# Minibinder mutations against a CAP domain-containing protein

The target was a CAP domain-containing protein from Alphaproteobacteria.

Target sequence: MTRFDEVGMRIGKFLRPYAVIWPALTAALVMPSAASAMLPREIQARLLAAHNVARTEVGVPAMHWDDRLATDAEQWARHLARINALVHWGAQGEPDNQEGENLWMGSRGYFPVEQMVGTWAAEKAAFRRARSWEDNFQSVGHYTQMVWRSSTRVGCAIASNAQNDFLVCRYSPQGNFFGQKPY

Starting binder: MVESARLAVTEERSRAITARLAAIPGIEVEVAENRESGVVSVTIIDPDGNRLQLRYRRRDAARQ

Structure prediction before any mutation:
């Protein structure tokens, strides 16, 4: 449940509270691994395919994988895993990189990458209901970036700590500009 | 599970959105600026931890 809906910004994500687990056992997981993962090529292909399925559904040209974007995504995903928080590039004063960004965080090991990207793609239903994507961007903004026609490259990475997996996807050219349409 | 999306806006639009959302109890707002570029990032956080980032370039910095 979110309050964004009160101001006409819709959050079309599933409203079931996903388990906010606060057991005493989480203290035993305070020792996060410094591991960072370069994604296997098979996982990269699956992330790309999930984007391109969504793009095909609306007649937008396929994206291509970009290793530089994936490297940028890896550096950020490692940062998010270290701080155990979901924060966009730039929120801590980082310089403008002119890349689009979608973020996902969830319990370590519980979610295949198709489910992670699928939560973004599922915003399509809210996008179709909206009179204006800009007025509903919290509910649709992951989807609109995925299908943004002028975004031609994508690169993603996943990093983990003891508690969570962090997915970062970067897009170039950046999408989600007010006053423009995704397609 | 927590998600976040980035949105490019104007400074005027960012202020309007932020003012409306900040009036809601439990909403947190964090602001960061890169002084070199003049880019401002406004992060709005709901009680479930979902985040929205609004980004704009200050009009003063754009004139430099």
């Amino acid at each position: 449940m979110t309050r964004f809906d009160e101001v006409g910004m819709r959050i079309g994500k599933f409203l079931r509270p996903y388990a906010v687990i606060w057991p005493a056992l989480t203290a035993a997981l305070v020792m996060p691994s410094a591991a960072s993962a370069m994604l296997p090529r098979e996982i990269q292909a699956r992330l790309l395919a999930a984007h391109n399925v969504a793009r095909t559904e609306v007649g937008v040209p396929a994206m291509h994988w970009d290793d530089r974007l994936a490297t940028d995504a890896e550096q950020w995903a490692r940062h998010l895993a270290r701080i155990n928080a979901l924060v966009h590039w730039g929120a801590q004063g980082e310089p403008d990189n002119q890349e689009g960004e979608n973020l996902w965080m969830g319990s370590r090991g519980y979610f295949p990458v198709e489910q992670m990207v699928g939560t973004w793609a599922a915003e399509k239903a809210a996008f179709r209901r909206a009179r204006s994507w800009e007025d509903n961007f919290q509910s649709v903004g992951h989807y609109t970036q995925m299908v943004w026609r002028s975004s031609t490259r994508v690169g993603c990475a996943i990093a983990s700590n003891a508690q969570n997996d962090f997915l970062v996807c970067r897009y170039s050219p950046q999408g989600n500009f007010f006053g423009q349409k995704p397609y | 599970m927590v998600e976040s999306a980035r949105l490019a806006v104007t400074e005027e639009r960012s202020r309007a959105i932020t003012a409306r959302l900040a009036a809601i109890p439990g909403i947190e707002v964090e602001v960061a600026e890169n002084r070199e570029s003049g880019v401002v990032s406004v992060t709005i956080i709901d009680p479930d931890g979902n985040r929205l980032q609004l980004r704009y370039r200050r009009r003063d910095a754009a004139r430099q």

All structures and effects on binding were computed, and none has been tested experimentally.

## The binder's first strand

The A8D mutant's predicted engagement with the target remained about steady. The starting design had no reliable pose for comparison. D8 hydrogen-bonded to target Q174, paired its backbone with N176 and F178, and lay against F177, but these contacts brought no clear advantage. The start remained the incumbent, the best design so far.

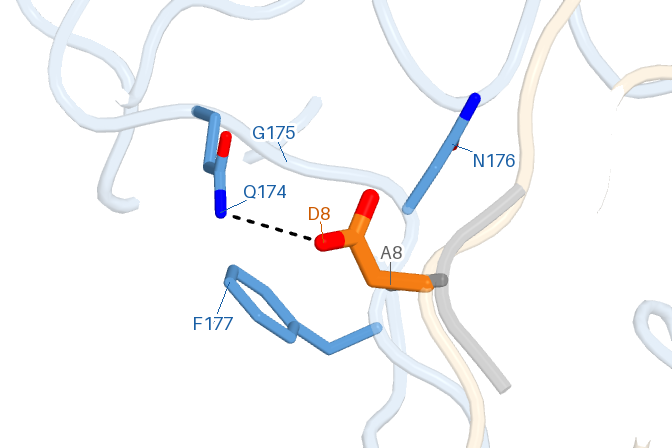
A8D beside target Q174, G175, N176 and F177, with the old side chain in gray, the new one in orange and target residues in blue. Throughout, dashed lines are the polar contacts of just the one model drawn; the text goes by what most predictions agree on, which may be fewer bonds.

Binding was next evaluated for A5F, which was predicted to help. F5 rested against target Q138, G141 and H142, and its backbone hydrogen-bonded to H88. The aromatic ring probably covered a surface that alanine was too small to fill, helping to seat a previously unsettled strand. This mutant became the incumbent.

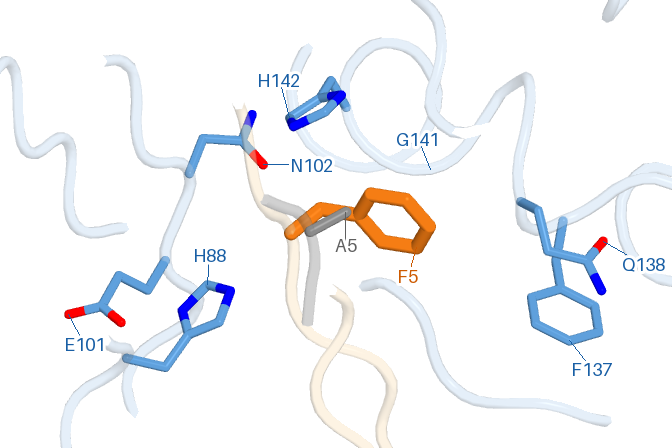
A5F with target H88, F137, Q138, G141 and H142.

Modelled binding under R6Y was impaired. R6 had formed a salt bridge with target E101 and hydrogen bonds to the backbones of W89 and E99, while its own backbone bonded to E101 and N176. With tyrosine, no dependable pose emerged, plausibly because a neutral ring could not replace arginine's charge and flexible reach. R6 was retained.

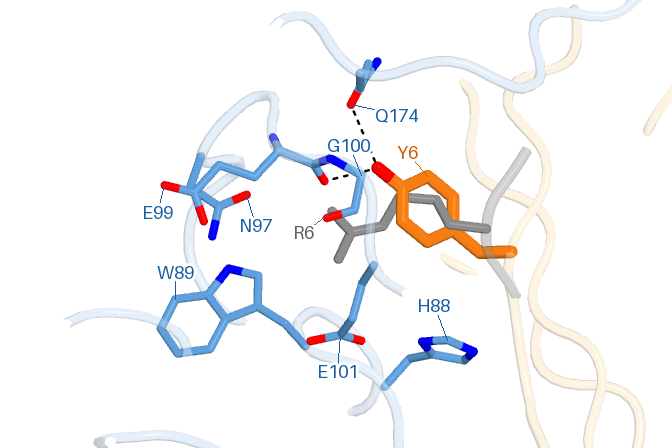
R6Y with target H88, W89, E99 and E101.

## The binder's second and fourth strands

Q53E brought a probable large improvement in binding. Both side chains touched target H88, but glutamate lacked the glutamine's hydrogen bond to the W89 backbone. The pose shifted, and binder R55 took up a bond to that backbone. Binder E3 gained contact with target H142 and binder S41 with A91, while binder A32 left target Q92. The benefit may have come from this rearrangement, since the local contacts did not explain it. Q53E was carried forward.

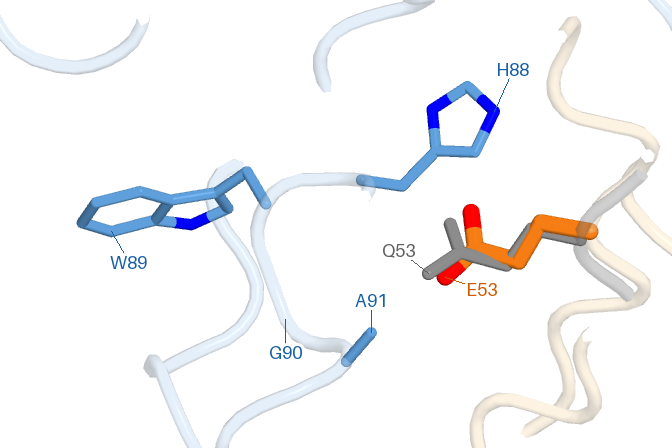
Q53E with target H88, W89, G90 and A91.

The double mutant A32L/L52W may well bind far less tightly than the incumbent. L32 reached target Q92 as well as A91, whereas W52 kept the leucine's contact with Q138 but lost F137. In the shifted pose, binder R13 gained a salt bridge to target E134, but binder N34 and S41 lost target G93 and A91, respectively. The added bulk may have displaced the sheet, although neither mutation could be blamed individually. Both were discarded.

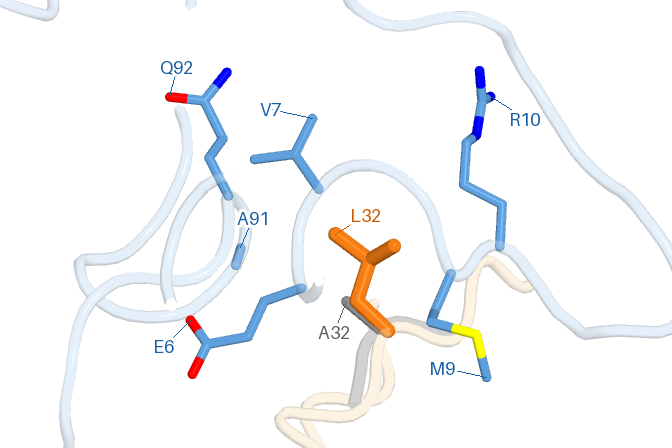
A32L with target A91 and Q92, with the old binder laid onto the new pose.

## Around the target's H88 loop and E101 strand

The S4T mutant's engagement with the target likely faded sharply. S4 had hydrogen-bonded to target H88 and nestled between H88 and L103, with backbone bonds to L103 and H142. The mutant could not be placed with confidence. Threonine preserves the hydroxyl but adds a methyl group, suggesting that this site had little spare room. Serine stayed.

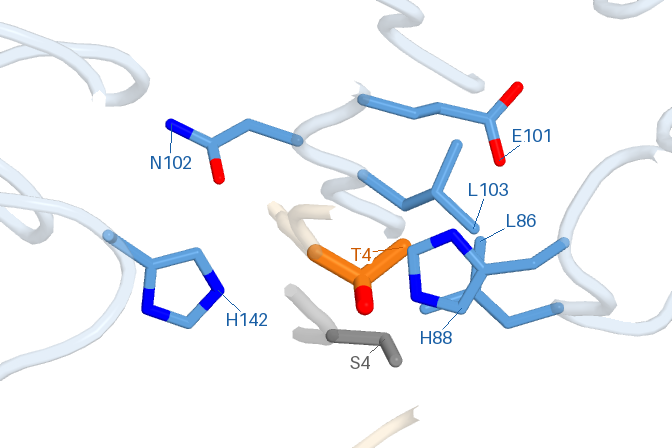
S4T laid onto the earlier design's pose, with target H88, L103 and H142.

Evaluation of R55E indicated that it would hurt binding. R55 had bonded to the target's W89 backbone and formed a salt bridge with D96. E55 found a hydrogen bond to target Q174 but placed a negative charge near D96, probably turning attraction into repulsion. Contacts elsewhere were reshuffled, including the loss of binder L52's contact with target F137. The incumbent was unchanged.

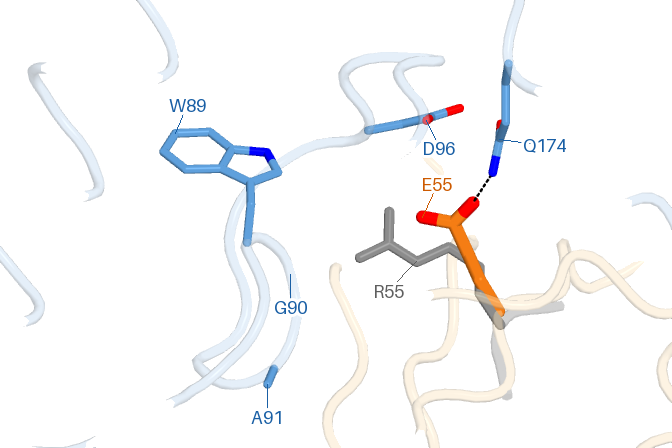
R55E with target W89, D96 and Q174.

Predicted binding under R6N was severely impaired. N6 kept the backbone bonds to target E101 and N176, touched H88 and added a side-chain bond to the E101 backbone. However, the E101 salt bridge and the bonds to W89 and E99 disappeared, and the pose shifted, pairing binder R13 with target E134. Together with R6Y, this suggested that the site needed a long, positively charged side chain. The mutation was rejected.

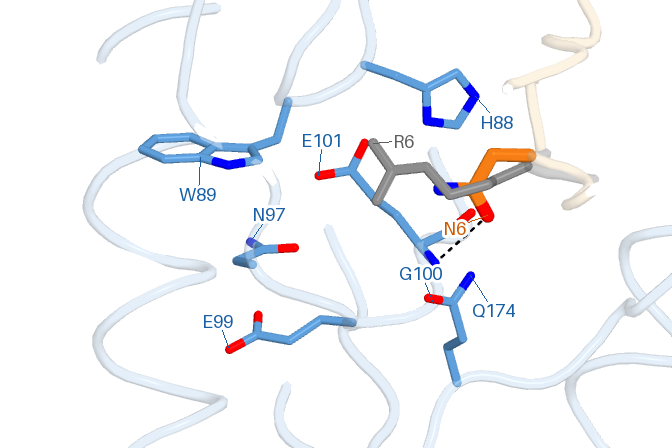
R6N with target H88, W89, E99 and E101.

## Side chains near target H142

For F5I, the computed outcome was a large impairment. The phenylalanine had covered target Q138, G141 and H142, and its replacement left no credible pose. Since alanine had also fared worse here, a broad, flat ring seemed to matter more than hydrophobicity alone. F5 was kept.

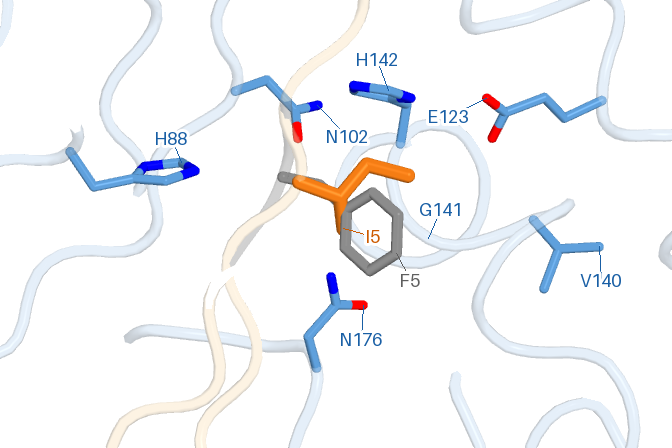
F5I laid onto the earlier design's pose, with target H88, G141 and H142.

Taken alone, S4K may well bind much less tightly than the incumbent. The serine's snug arrangement with target H88, L103 and H142 gave way to an uncertain placement of the binder. Lysine and threonine differ in charge but are both larger than serine, so crowding was a plausible common cause. S4K was dropped.

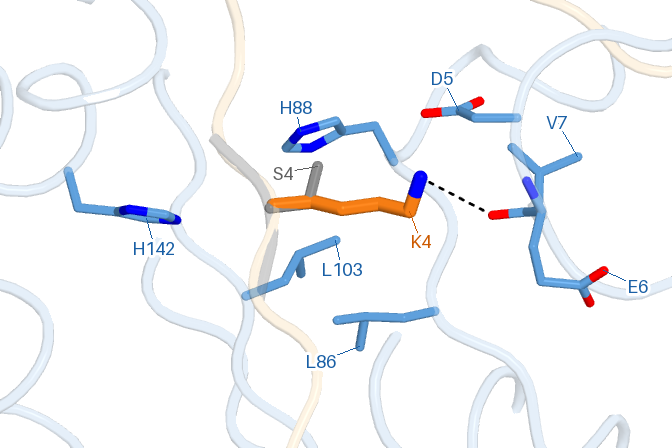
S4K with target L86, H88, L103 and H142.

The E3W mutant's engagement with the target likely weakened greatly. E3 had lain against target W104 and H142 and hydrogen-bonded to T119, despite sitting near the like-charged E123. Tryptophan removed that charge conflict, yet yielded no trustworthy pose. Its rigid double ring may have fitted poorly where a flexible, polar side chain could. E3 remained.

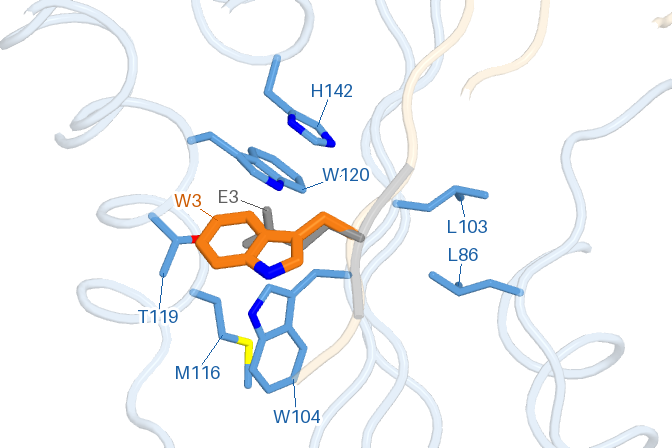
E3W laid onto the earlier design's pose, with target W104, T119, W120 and H142.

## Across the binder's sheet

When binding was computed for T43Y, it was neither helped nor hurt. T43, on the third strand, had only grazed target A91, whereas Y43 lay against A91 and H88 and bonded to the H88 backbone. Binder N34 gained contacts with target G93 and E94, while binder S41 lost A91. The added contacts gave no net benefit, and the incumbent stood.

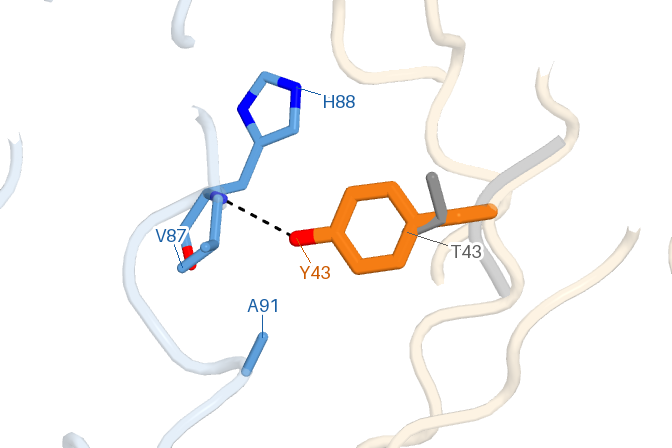
T43Y with target V87, H88 and A91, with the old binder laid onto the new pose.

Modelled binding under A8N/D48T was improved. N8 kept alanine's backbone pairing with target N176 and F178 and its contact with F177, adding hydrogen bonds to Q174 and the G175 backbone. Binder I27 also gained contact with target F4. Loop position 48 made no persistent target contact before or after. The new amide bonds offered a plausible explanation, but the mutations were not tested separately, and D8 had also reached Q174 without benefit in the starting design. Both mutations entered the incumbent.

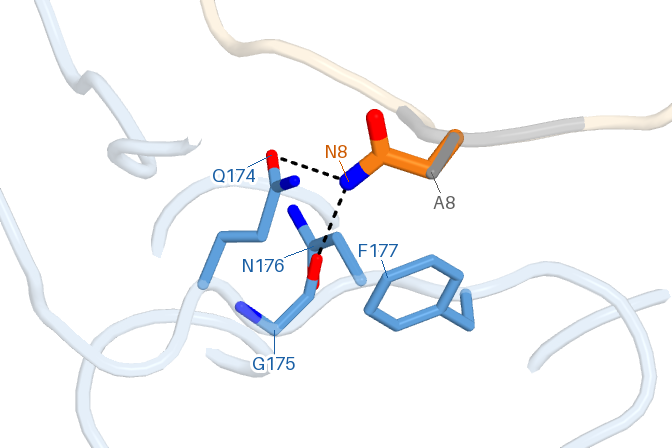
A8N with target Q174, G175, N176 and F177, with the old binder laid onto the new pose.

E28L was a probable wash for binding. Neither glutamate nor leucine made lasting target contact from this second-strand position, consistent with its indifference to the change. It was not adopted.

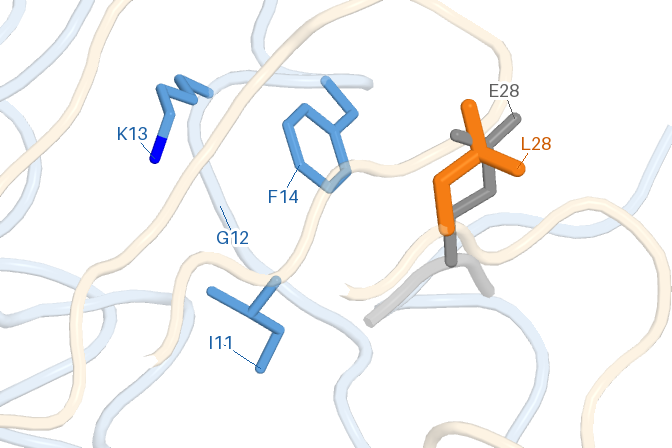
E28L with target I11, G12, K13 and F14.

The E3R/R57T mutant may well bind about as tightly as the incumbent. R3 kept contact with target W104 and H142, added W120, bonded to the T119 backbone and replaced the charge conflict at E123 with a salt bridge. Meanwhile, T57 gave up the arginine's salt bridge to target D96, and binder I27 lost target F4. Gains and losses may have cancelled, but the separate effects were unresolved. Neither mutation was kept.

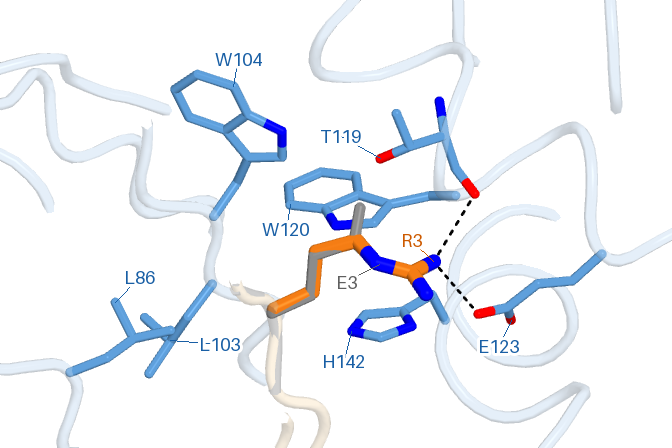
E3R with target W104, T119, W120, E123 and H142.

The E53I mutant's engagement with the target likely fell steeply. I53 kept contact with target H88 and added A91. Binder V2 and A32 gained contacts too, but binder E3 lost target H142, S41 lost A91, and R6 lost its backbone pairing with E101. Glutamate thus outranked both glutamine and isoleucine, perhaps because its charge beside H88 favored a better seating of the sheet. E53 was retained.

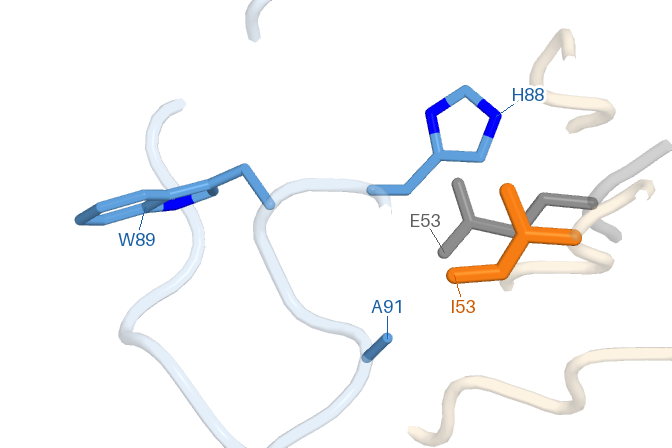
E53I with target H88, W89 and A91.

## The overall best design

The best design combined A5F, A8N, D48T and Q53E. It had a confidently modelled interface and was predicted to bind far better than the start.

Final binder: MVESFRLNVTEERSRAITARLAAIPGIEVEVAENRESGVVSVTIIDPTGNRLELRYRRRDAARQ

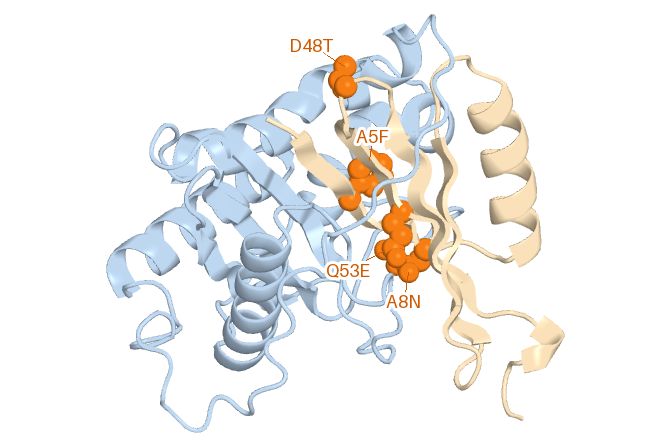
The final complex, with the target in pale blue, the binder in pale orange and side chains that differ from the start as orange spheres.

## What the target wants from a binder

The predictions favored an extended first strand whose backbone paired with target E101, L103, M105, N176 and F178. Along it, they favored a small serine at binder position 4, an aromatic ring at 5 and an arginine at 6 reaching target E101. Position 3 accommodated long polar side chains, and asparagine at 8 was favored in combination with T48.

On the fourth strand, the preferred residues were E53 beside target H88 and R55 near the target's W89 and acidic D96. Binder L7, I17, L21 and L52 supplied hydrophobic contact with target F137, though their individual importance was not established.

The predictions argued against enlarging binder position 4, tryptophan at 3, isoleucine at 5 or 53, neutral replacements for R6, a negative charge at 55, and the A32L/L52W pair. Extra contacts alone did not improve predicted binding, and the favored designs preserved the first strand's fit.